# Substitutions in a minibinder against Cse2

How can a helical binder grip a surface rich in polar groups? This site on the CRISPR-associated protein Cse2 from Marichromatium presented histidines, arginines, acidic side chains and exposed backbone, with a few hydrophobic residues among them. Polar groups give up water when covered, and a binder must repay that cost with well-placed partners.

The target sequence: MAKDTQSQDDDQMQEFRDLHARHAALPNGLQAELRRVDHPDTLRDCAGLYRLFPGVRPTDQQLRQAFLLPWCKEVESAQPLAQRCAEHIHERRIIQMARDTAPQDLIAFRRLLIHLHSQAPVGWLEVARLAQFWSDRCKRRFVEDFYLNLYSLDQGDAA

The starting binder, 85 residues long: NRLNRRRRRRTIRALRRLLRRIRRLQRGGGSPDDQDELEELVIMFMLNFEQLALLIEEGGDDDDDDAEEIEEFRRAYLRLRRQFQ

Folding the sequences together gives this model.
Amino acid sequence: MAKDTQSQDDDQMQEFRDLHARHAALPNGLQAELRRVDHPDTLRDCAGLYRLFPGVRPTDQQLRQAFLLPWCKEVESAQPLAQRCAEHIHERRIIQMARDTAPQDLIAFRRLLIHLHSQAPVGWLEVARLAQFWSDRCKRRFVEDFYLNLYSLDQGDAA
Amino acid sequence: NRLNRRRRRRTIRALRRLLRRIRRLQRGGGSPDDQDELEELVIMFMLNFEQLALLIEEGGDDDDDDAEEIEEFRRAYLRLRRQFQ
């Protein structure tokens, strides 16, 4: 049982790593096209999408991954995303993202990644997992993690 | 709030770096790769400035040391918004 769970997680992580590598291998023009989209549905018009997911009609989960992927410089980050957000992002933006309905919630989340791209590297593996399981529950958990990190930063001021 | 002061400082540093790179690219030869990079930097600059405006609006008690630099960022934001929108 434990082996099967670990093997499934490892396979999933490898698929995310492979996707990141396929994106990095795209010609610069296709990478730029993927970065320019401002709505997940517009991705279906981008040639790069079909090179990321060859031979298949991309699922909604894969579309969400492709929408966020261009703004994830690193495969993995030493710091959790919620911690980076707590350090850099005003809490009003986190709350608004969580309250937005689809697709405005995902668009707002991407803007958080774009903001962080200028200040701190964002790790793809965590983002890919969020994109795969994107839901109201996922967003609530992210908000909780954000506030836990925010309170830890306040405690660090005293230390 | 000390955390918001840290965010403000980080945001100002990011805007400074981004604006320097934007200006460098605008002086260059304008290759397709340069135009793609410029578009990327401009969206990052605009999002950072919008957060700076939010932080200033909420803070209220900030020092005057940044006032000229913030105004420079505001002017750049308005120019880039017109140019890229």
């Amino acid at each position: 049982m434990a082996k099967d769970t670990q093997s499934q997680d490892d396979d999933q992580m490898q698929e995310f790593r492979d996707l990141h590598a396929r994106h990095a291998a795209l010609p610069n023009g296709l990478q730029a096209e993927l970065r320019r989209v401002d709505h997940p549905d517009t991705l279906r018009d981008c040639a790069g999408l079909y090179r990321l997911f060859p031979g298949v009609r991309p699922t909604d989960q894969q579309l969400r991954q492709a929408f966020l992927l261009p703004w994830c410089k690193e495969v993995e980050s030493a710091q959790p995303l919620a911690q980076r957000c707590a350090e850099h992002i005003h809490e009003r933006r986190i709350i608004q993202m969580a309250r937005d309905t689809a697709p405005q919630d995902l668009i707002a989340f991407r803007r958080l990644l774009i903001h962080l791209h200028s200040q701190a590297p964002v790790g793809w593996l965590e983002v890919a997992r969020l994109a795969q399981f994107w839901s109201d529950r996922c967003k609530r958990r992210f908000v909780e993690d954000f506030y836990l990190n925010l309170y830890s930063l306040d405690q660090g001021d005293a230390a | 709030n000390r955390l918001n002061r840290r965010r403000r400082r980080r945001t100002i540093r990011a805007l400074r770096r981004l604006l320097r790179r934007i200006r460098r690219l605008q002086r260059g030869g304008g290759s397709p790769d340069d135009q793609d990079e410029l578009e990327e930097l401009v969206i990052m600059f605009m999002l950072n400035f919008e957060q700076l405006a939010l932080l200033i609006e909420e803070g209220g008690d900030d020092d005057d040391d940044d006032a000229e630099e913030i105004e420079e960022f505001r002017r750049a934001y308005l120019r880039l918004r017109r140019q890229f929108q």

All structures and binding outcomes were computational predictions, and none was measured. Each design was built from the running best and compared with it, beginning with the starting binder. Substitutions were carried forward only if the design ranked higher.

## Design 1: Ala14 to Glu and Glu58 to Lys

Ala14, in the binder's first helix, lay against target Gln119, while Glu58, in the second, hydrogen-bonded to target His90. Changing both left the ranking about the same. Glu14 gained a hydrogen bond to target Ser118 and Lys58 had no lasting partner, so gain and loss may have cancelled.

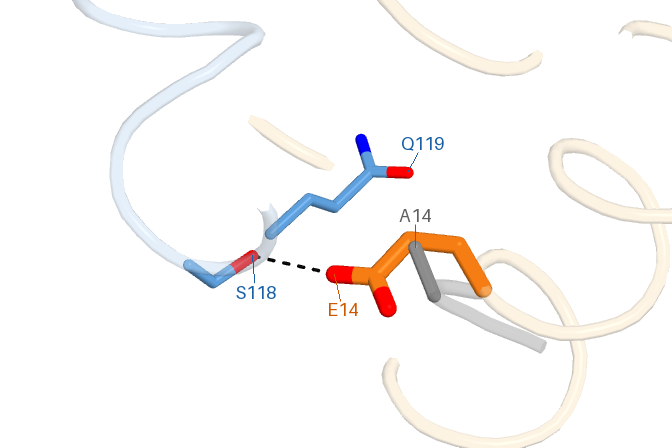
Ala14 to Glu beside target Ser118 and Gln119, with the old side chain gray, the new one orange and target residues blue. In every panel, a dashed line is a polar contact in that particular model; the text follows the consensus of the predictions, so the two can differ.

## Design 2: Leu3 to Val and Leu47 to Met

Leu3, in the first helix, touched target Leu153, and Leu47, in the second, rested on target Arg111 and Ile114. The predicted effect was neutral. Val3 reached target Leu150 as well as Leu153, and Met47 kept both partners, suggesting some tolerance among hydrophobic side chains.

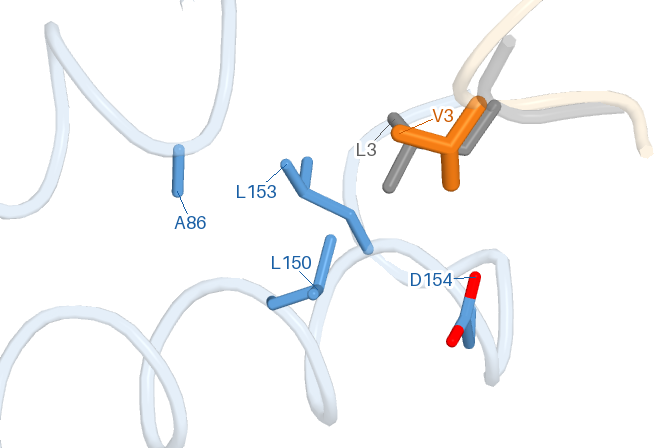
Leu3 to Val near target Leu150 and Leu153.

## Design 3: Gln51 to Asp

From the second helix, Gln51 hydrogen-bonded to target Arg93 and the backbone of His88 and His90, and leaned on His115. The Asp variant ranked lower. It formed a salt bridge with target Arg93 and a hydrogen bond to His115 but lost both backbone bonds, probably in part because a carboxylate cannot donate hydrogen bonds as an amide does.

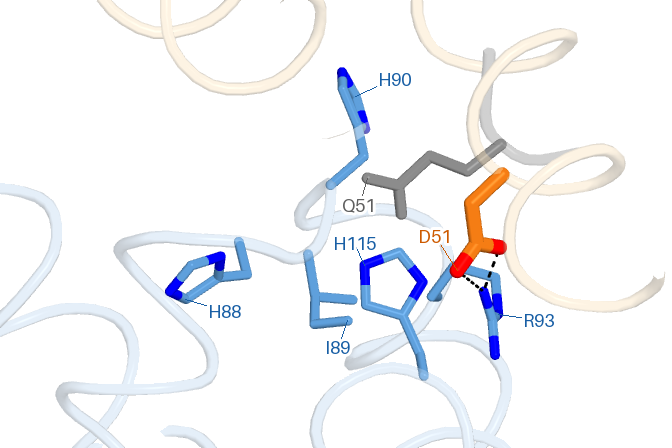
Gln51 to Asp among target His88, His90, Arg93 and His115.

## Design 4: Arg7 to Trp and Gln51 to Leu

Arg7, in the first helix, hydrogen-bonded to the target backbone at Ala86 and Ile89, as Gln51 did at His88 and His90. This design was predicted to bind far worse and could not be placed reliably on the target. Losing both sets of backbone bonds was a plausible cause, though neither substitution was tested alone.

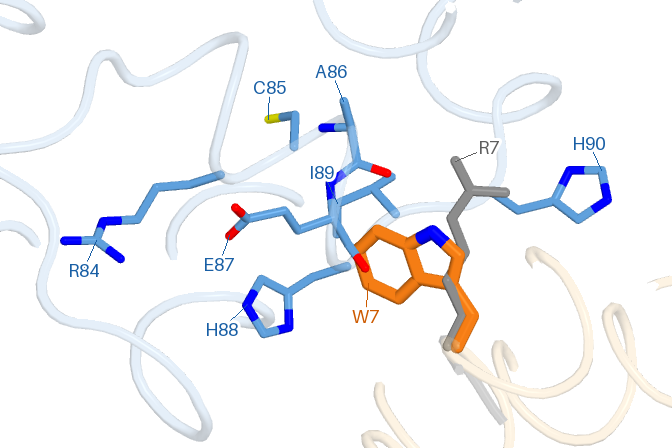
Arg7 to Trp, overlaid on the earlier pose, near target Ala86, His88 and Ile89.

## Design 5: Arg10 to Met

Arg10, in the first helix, bonded to the backbone of target Glu87 and touched His88. With Met, the ranking hardly moved. The new side chain only grazed target Gln119, so the arginine's contacts appeared dispensable.

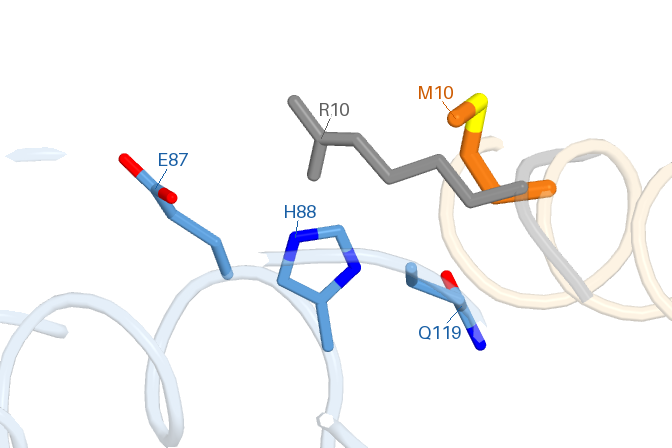
Arg10 to Met near target Glu87, His88 and Gln119.

## Design 6: Arg2 to Asn

At the start of the first helix, Arg2 just brushed target Asp157. Predicted binding was essentially unchanged. Asn2 made the same marginal contact, as befitted a position at the rim.

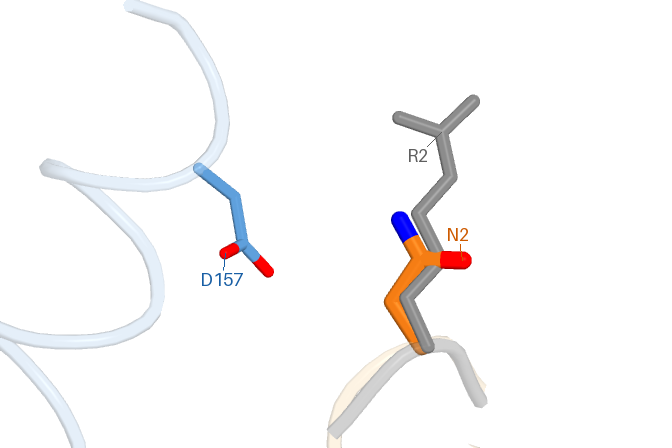
Arg2 to Asn beside target Asp157.

## Design 7: Arg6 to Lys

One turn along, Arg6 formed a salt bridge with target Asp157. The Lys variant ranked about level with the running best. The bridge survived, suggesting that either positive side chain served.

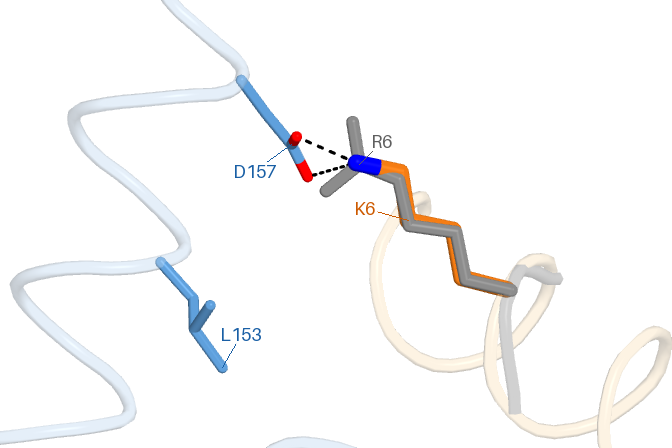
Arg6 to Lys near target Leu153 and Asp157.

## Design 8: Glu39 to Tyr

Glu39, in the second helix, paired with the charge of target Arg36. Substituting Tyr made little difference by the score. The ring lay against that arginine, perhaps compensating for the lost bridge, while binder Glu40 traded a hydrogen bond to target His117 for a salt bridge with Arg35.

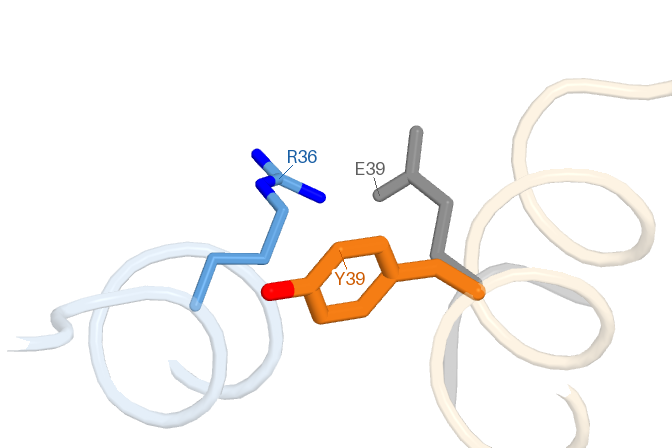
Glu39 to Tyr beside target Arg36.

## Design 9: Arg7 to Ala and Asp33 to His

Arg7 held the target backbone at Ala86 and Ile89, whereas Asp33, in the second helix, scarcely reached target Asn28. The variant was expected to be a weaker binder. Neither new residue kept a steady contact. The loss of Arg7 seemed the likelier cause, but the two effects were not separated.

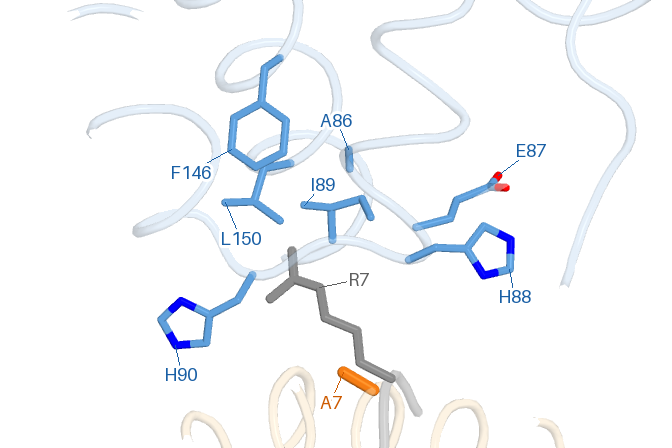
Arg7 to Ala near target Ala86, His88 and Ile89.

## Design 10: Leu3 to Phe and Leu54 to Asp

Leu3 sat against target Leu153, and Leu54, in the second helix, lightly touched target His90 and Arg92. The predicted effect was negative. Yet Phe3 spread across target Leu150, Leu153 and Asp154, and Asp54 formed salt bridges with target Arg92 and Arg93. These contacts did not explain the decline.

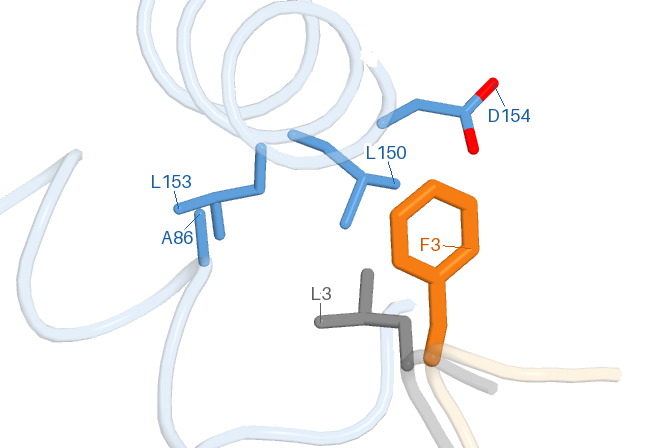
Leu3 to Phe near target Leu150, Leu153 and Asp154.

## Design 11: Gln51 to Arg

The amide of Gln51 linked the target backbone to target Arg93. With Arg in its place, the design ranked far lower, and no trustworthy pose emerged. A long, positive side chain probably fitted poorly beside the target's own arginine.

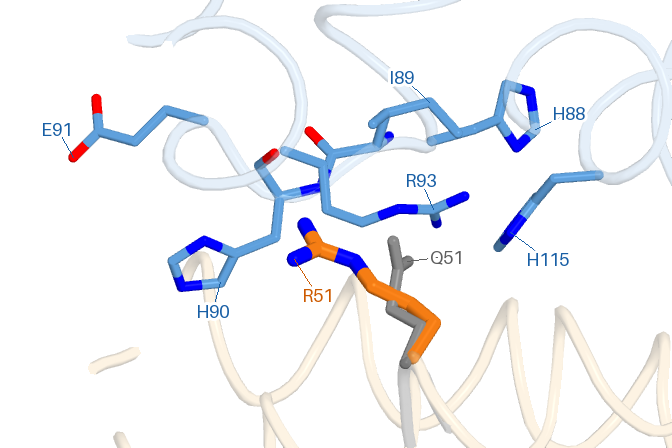
Gln51 to Arg, overlaid on the earlier pose, among target His88, His90, Arg93 and His115.

## Design 12: Asp36 to Glu

Asp36, in the second helix, touched target Ala32 and formed a salt bridge with target Arg36. The Glu variant was inferior by the score. It kept the alanine contact but lost the bridge, presumably because the extra methylene misplaced the charge.

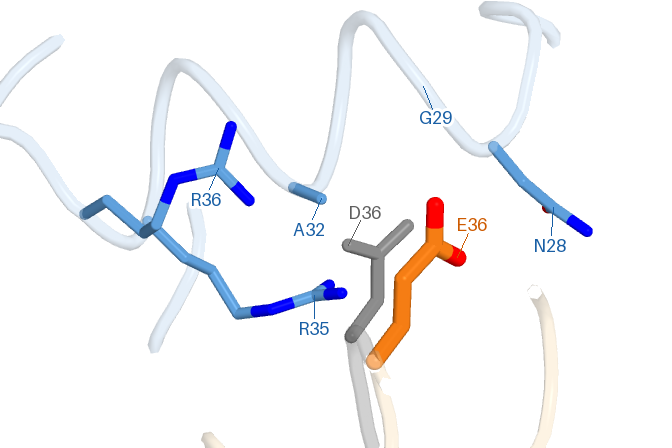
Asp36 to Glu near target Ala32 and Arg36.

## Design 13: Glu39 to Tyr and Gln51 to Asn

Glu39 bridged to target Arg36, and Gln51 bonded to target Arg93 and the backbone of His88 and His90. The pair of substitutions ranked higher, and both entered the running best.

Asn51 preserved those hydrogen bonds with a shorter side chain, which may have cost less flexibility to fix in place. Tyr39 again lay against target Arg36, and binder Glu40 again bridged to target Arg35. Since Tyr39 alone had been neutral, the gain probably depended on Asn51, by itself or together with the tyrosine.

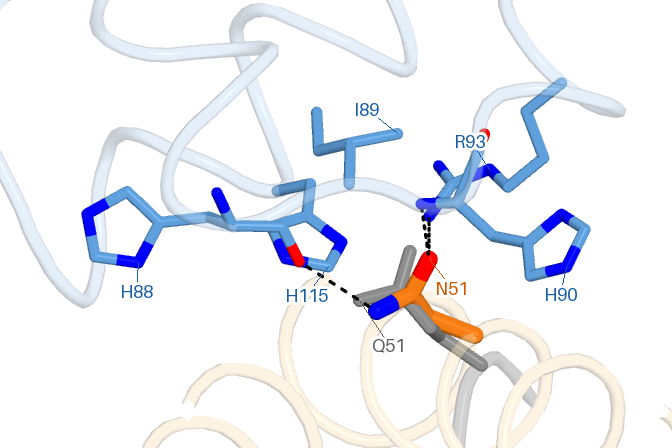
Gln51 to Asn among target His88, His90, Arg93 and His115.

## Design 14: Asn51 to Asp and Glu57 to Ile

Asn51 now made the backbone bonds, and Glu57, farther along the second helix, formed a salt bridge with target Arg92. The predicted effect was strongly negative. Asp51 bridged to target Arg93 but lost the backbone bond to His88, and Ile57 found no regular partner. The missing amide echoed design 3, although the lost Glu57 bridge may also have contributed.

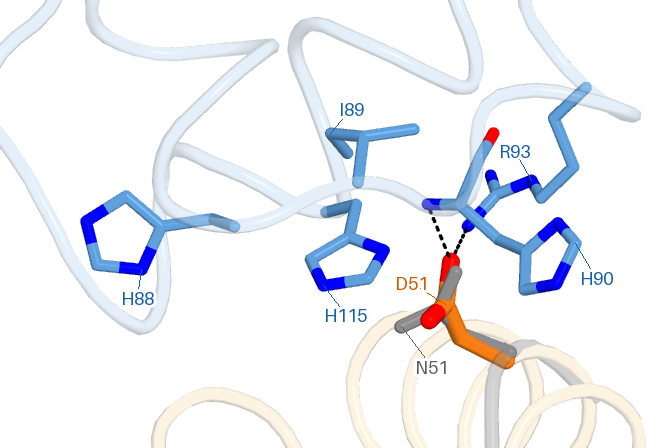
Asn51 to Asp among target His88, His90, Arg93 and His115.

## Design 15: Ala14 to Thr

Ala14 offered target Gln119 only a methyl group. The Thr variant was predicted to bind better and became the running best. Thr14 kept the packing and added a hydrogen bond to Gln119, while binder Asn48 lost its own bond to that residue and binder Leu18 left target Ser118. A small hydroxyl-bearing side chain seemed to suit the target's amide.

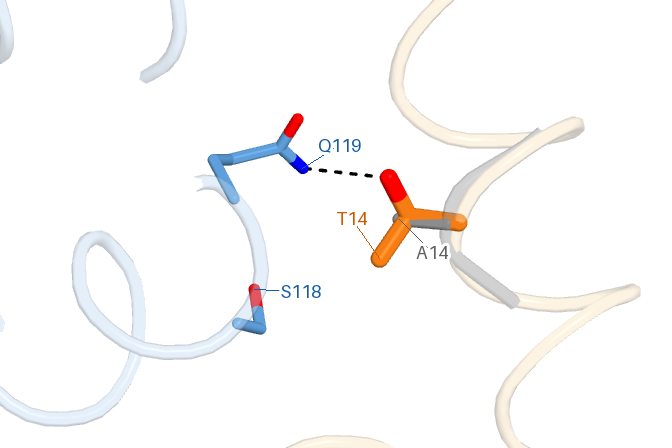
Ala14 to Thr beside target Ser118 and Gln119.

## Design 16: Asn51 to Lys

Asn51 still bonded to target Arg93 and the backbone of His88 and His90. With Lys, the design was expected to be a much weaker binder. Of those bonds only the one to His88 remained. Lysine cannot accept a hydrogen bond from arginine, and their like charges probably repelled.

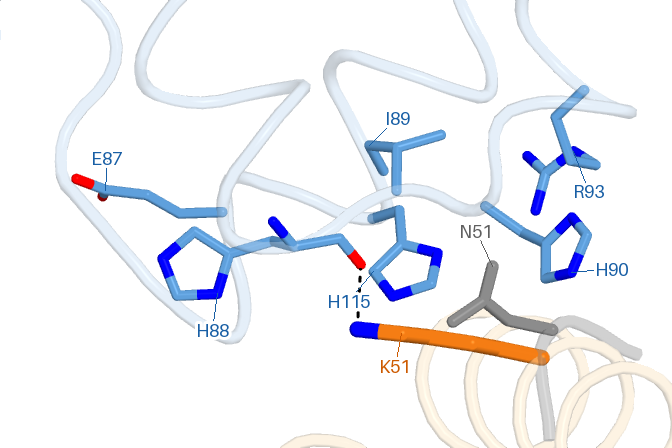
Asn51 to Lys among target His88, His90, Arg93 and His115.

## Design 17: Asn1 to Ser and Leu47 to Ala

Asn1, at the binder's tip, had no consistent target contact, while Leu47 covered target Arg111 and Ile114. This design ranked lower. Ser1 remained free, and Ala47 lost both partners, touching target His115 instead, which pointed to lost packing as the cause.

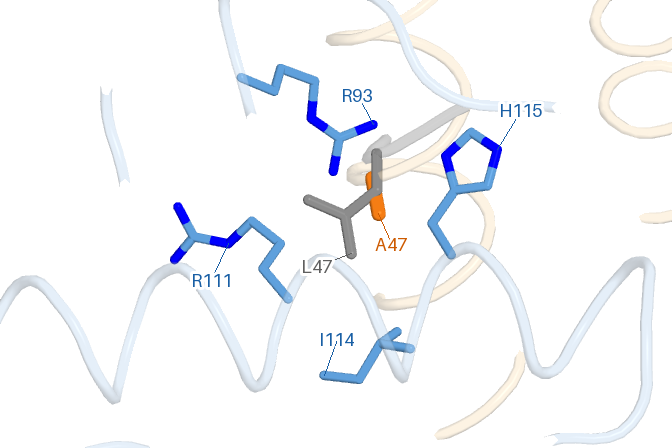
Leu47 to Ala near target Arg111, Ile114 and His115.

## Design 18: Leu47 to Ala

Here Leu47, lying against target Arg111 and Ile114, was shortened alone. The result was predicted to bind worse. Ala47 again reached only target His115, so the decline did not require Ser1. Given that Met had been tolerated, the position appeared to need hydrophobic bulk.

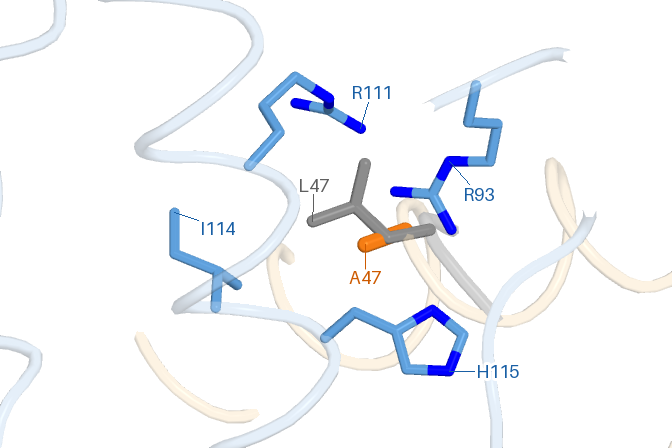
Leu47 to Ala with target Arg93, Arg111, Ile114 and His115.

## The final design

Design 15 was the best overall and ranked higher than the start, with a confidently predicted interface. It carried Ala14 to Thr, Glu39 to Tyr and Gln51 to Asn.

Its sequence: NRLNRRRRRRTIRTLRRLLRRIRRLQRGGGSPDDQDELYELVIMFMLNFENLALLIEEGGDDDDDDAEEIEEFRRAYLRLRRQFQ

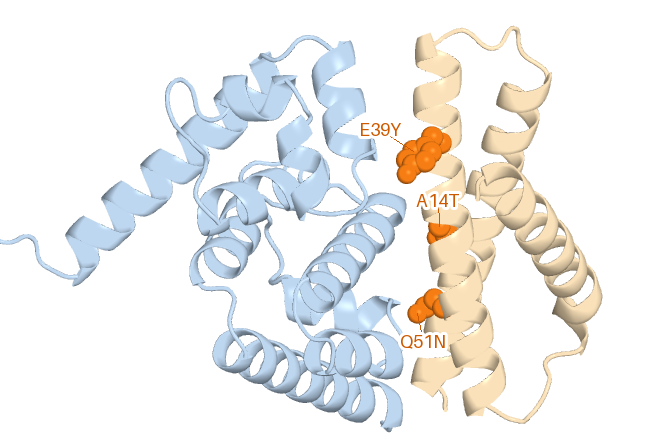
The final complex, with the target pale blue, the binder pale orange and side chains that differ from the start as orange spheres.

## What this target wants from a binder

Above all, the predictions favored a neutral amide at binder position 51, able to bond to both the target backbone and target Arg93. Asn, alongside Tyr39, did best, and every design with a charged or hydrophobic residue at 51 ranked lower.

They also favored Thr at position 14 against target Gln119, a sizeable hydrophobic residue at 47 over target Arg111 and Ile114, and Asp at 36 facing target Arg36. Binder Arg7 seemed worth keeping, although it was only replaced in double substitutions. Binder positions 2, 3, 6, 10 and 39 each tolerated a change.

The changes to avoid were losing the amide at 51, shrinking 47 and lengthening 36. Nor did a new salt bridge guarantee a predicted gain: on this polar surface, side-chain length and the match of donors to acceptors appeared to matter more than added charge.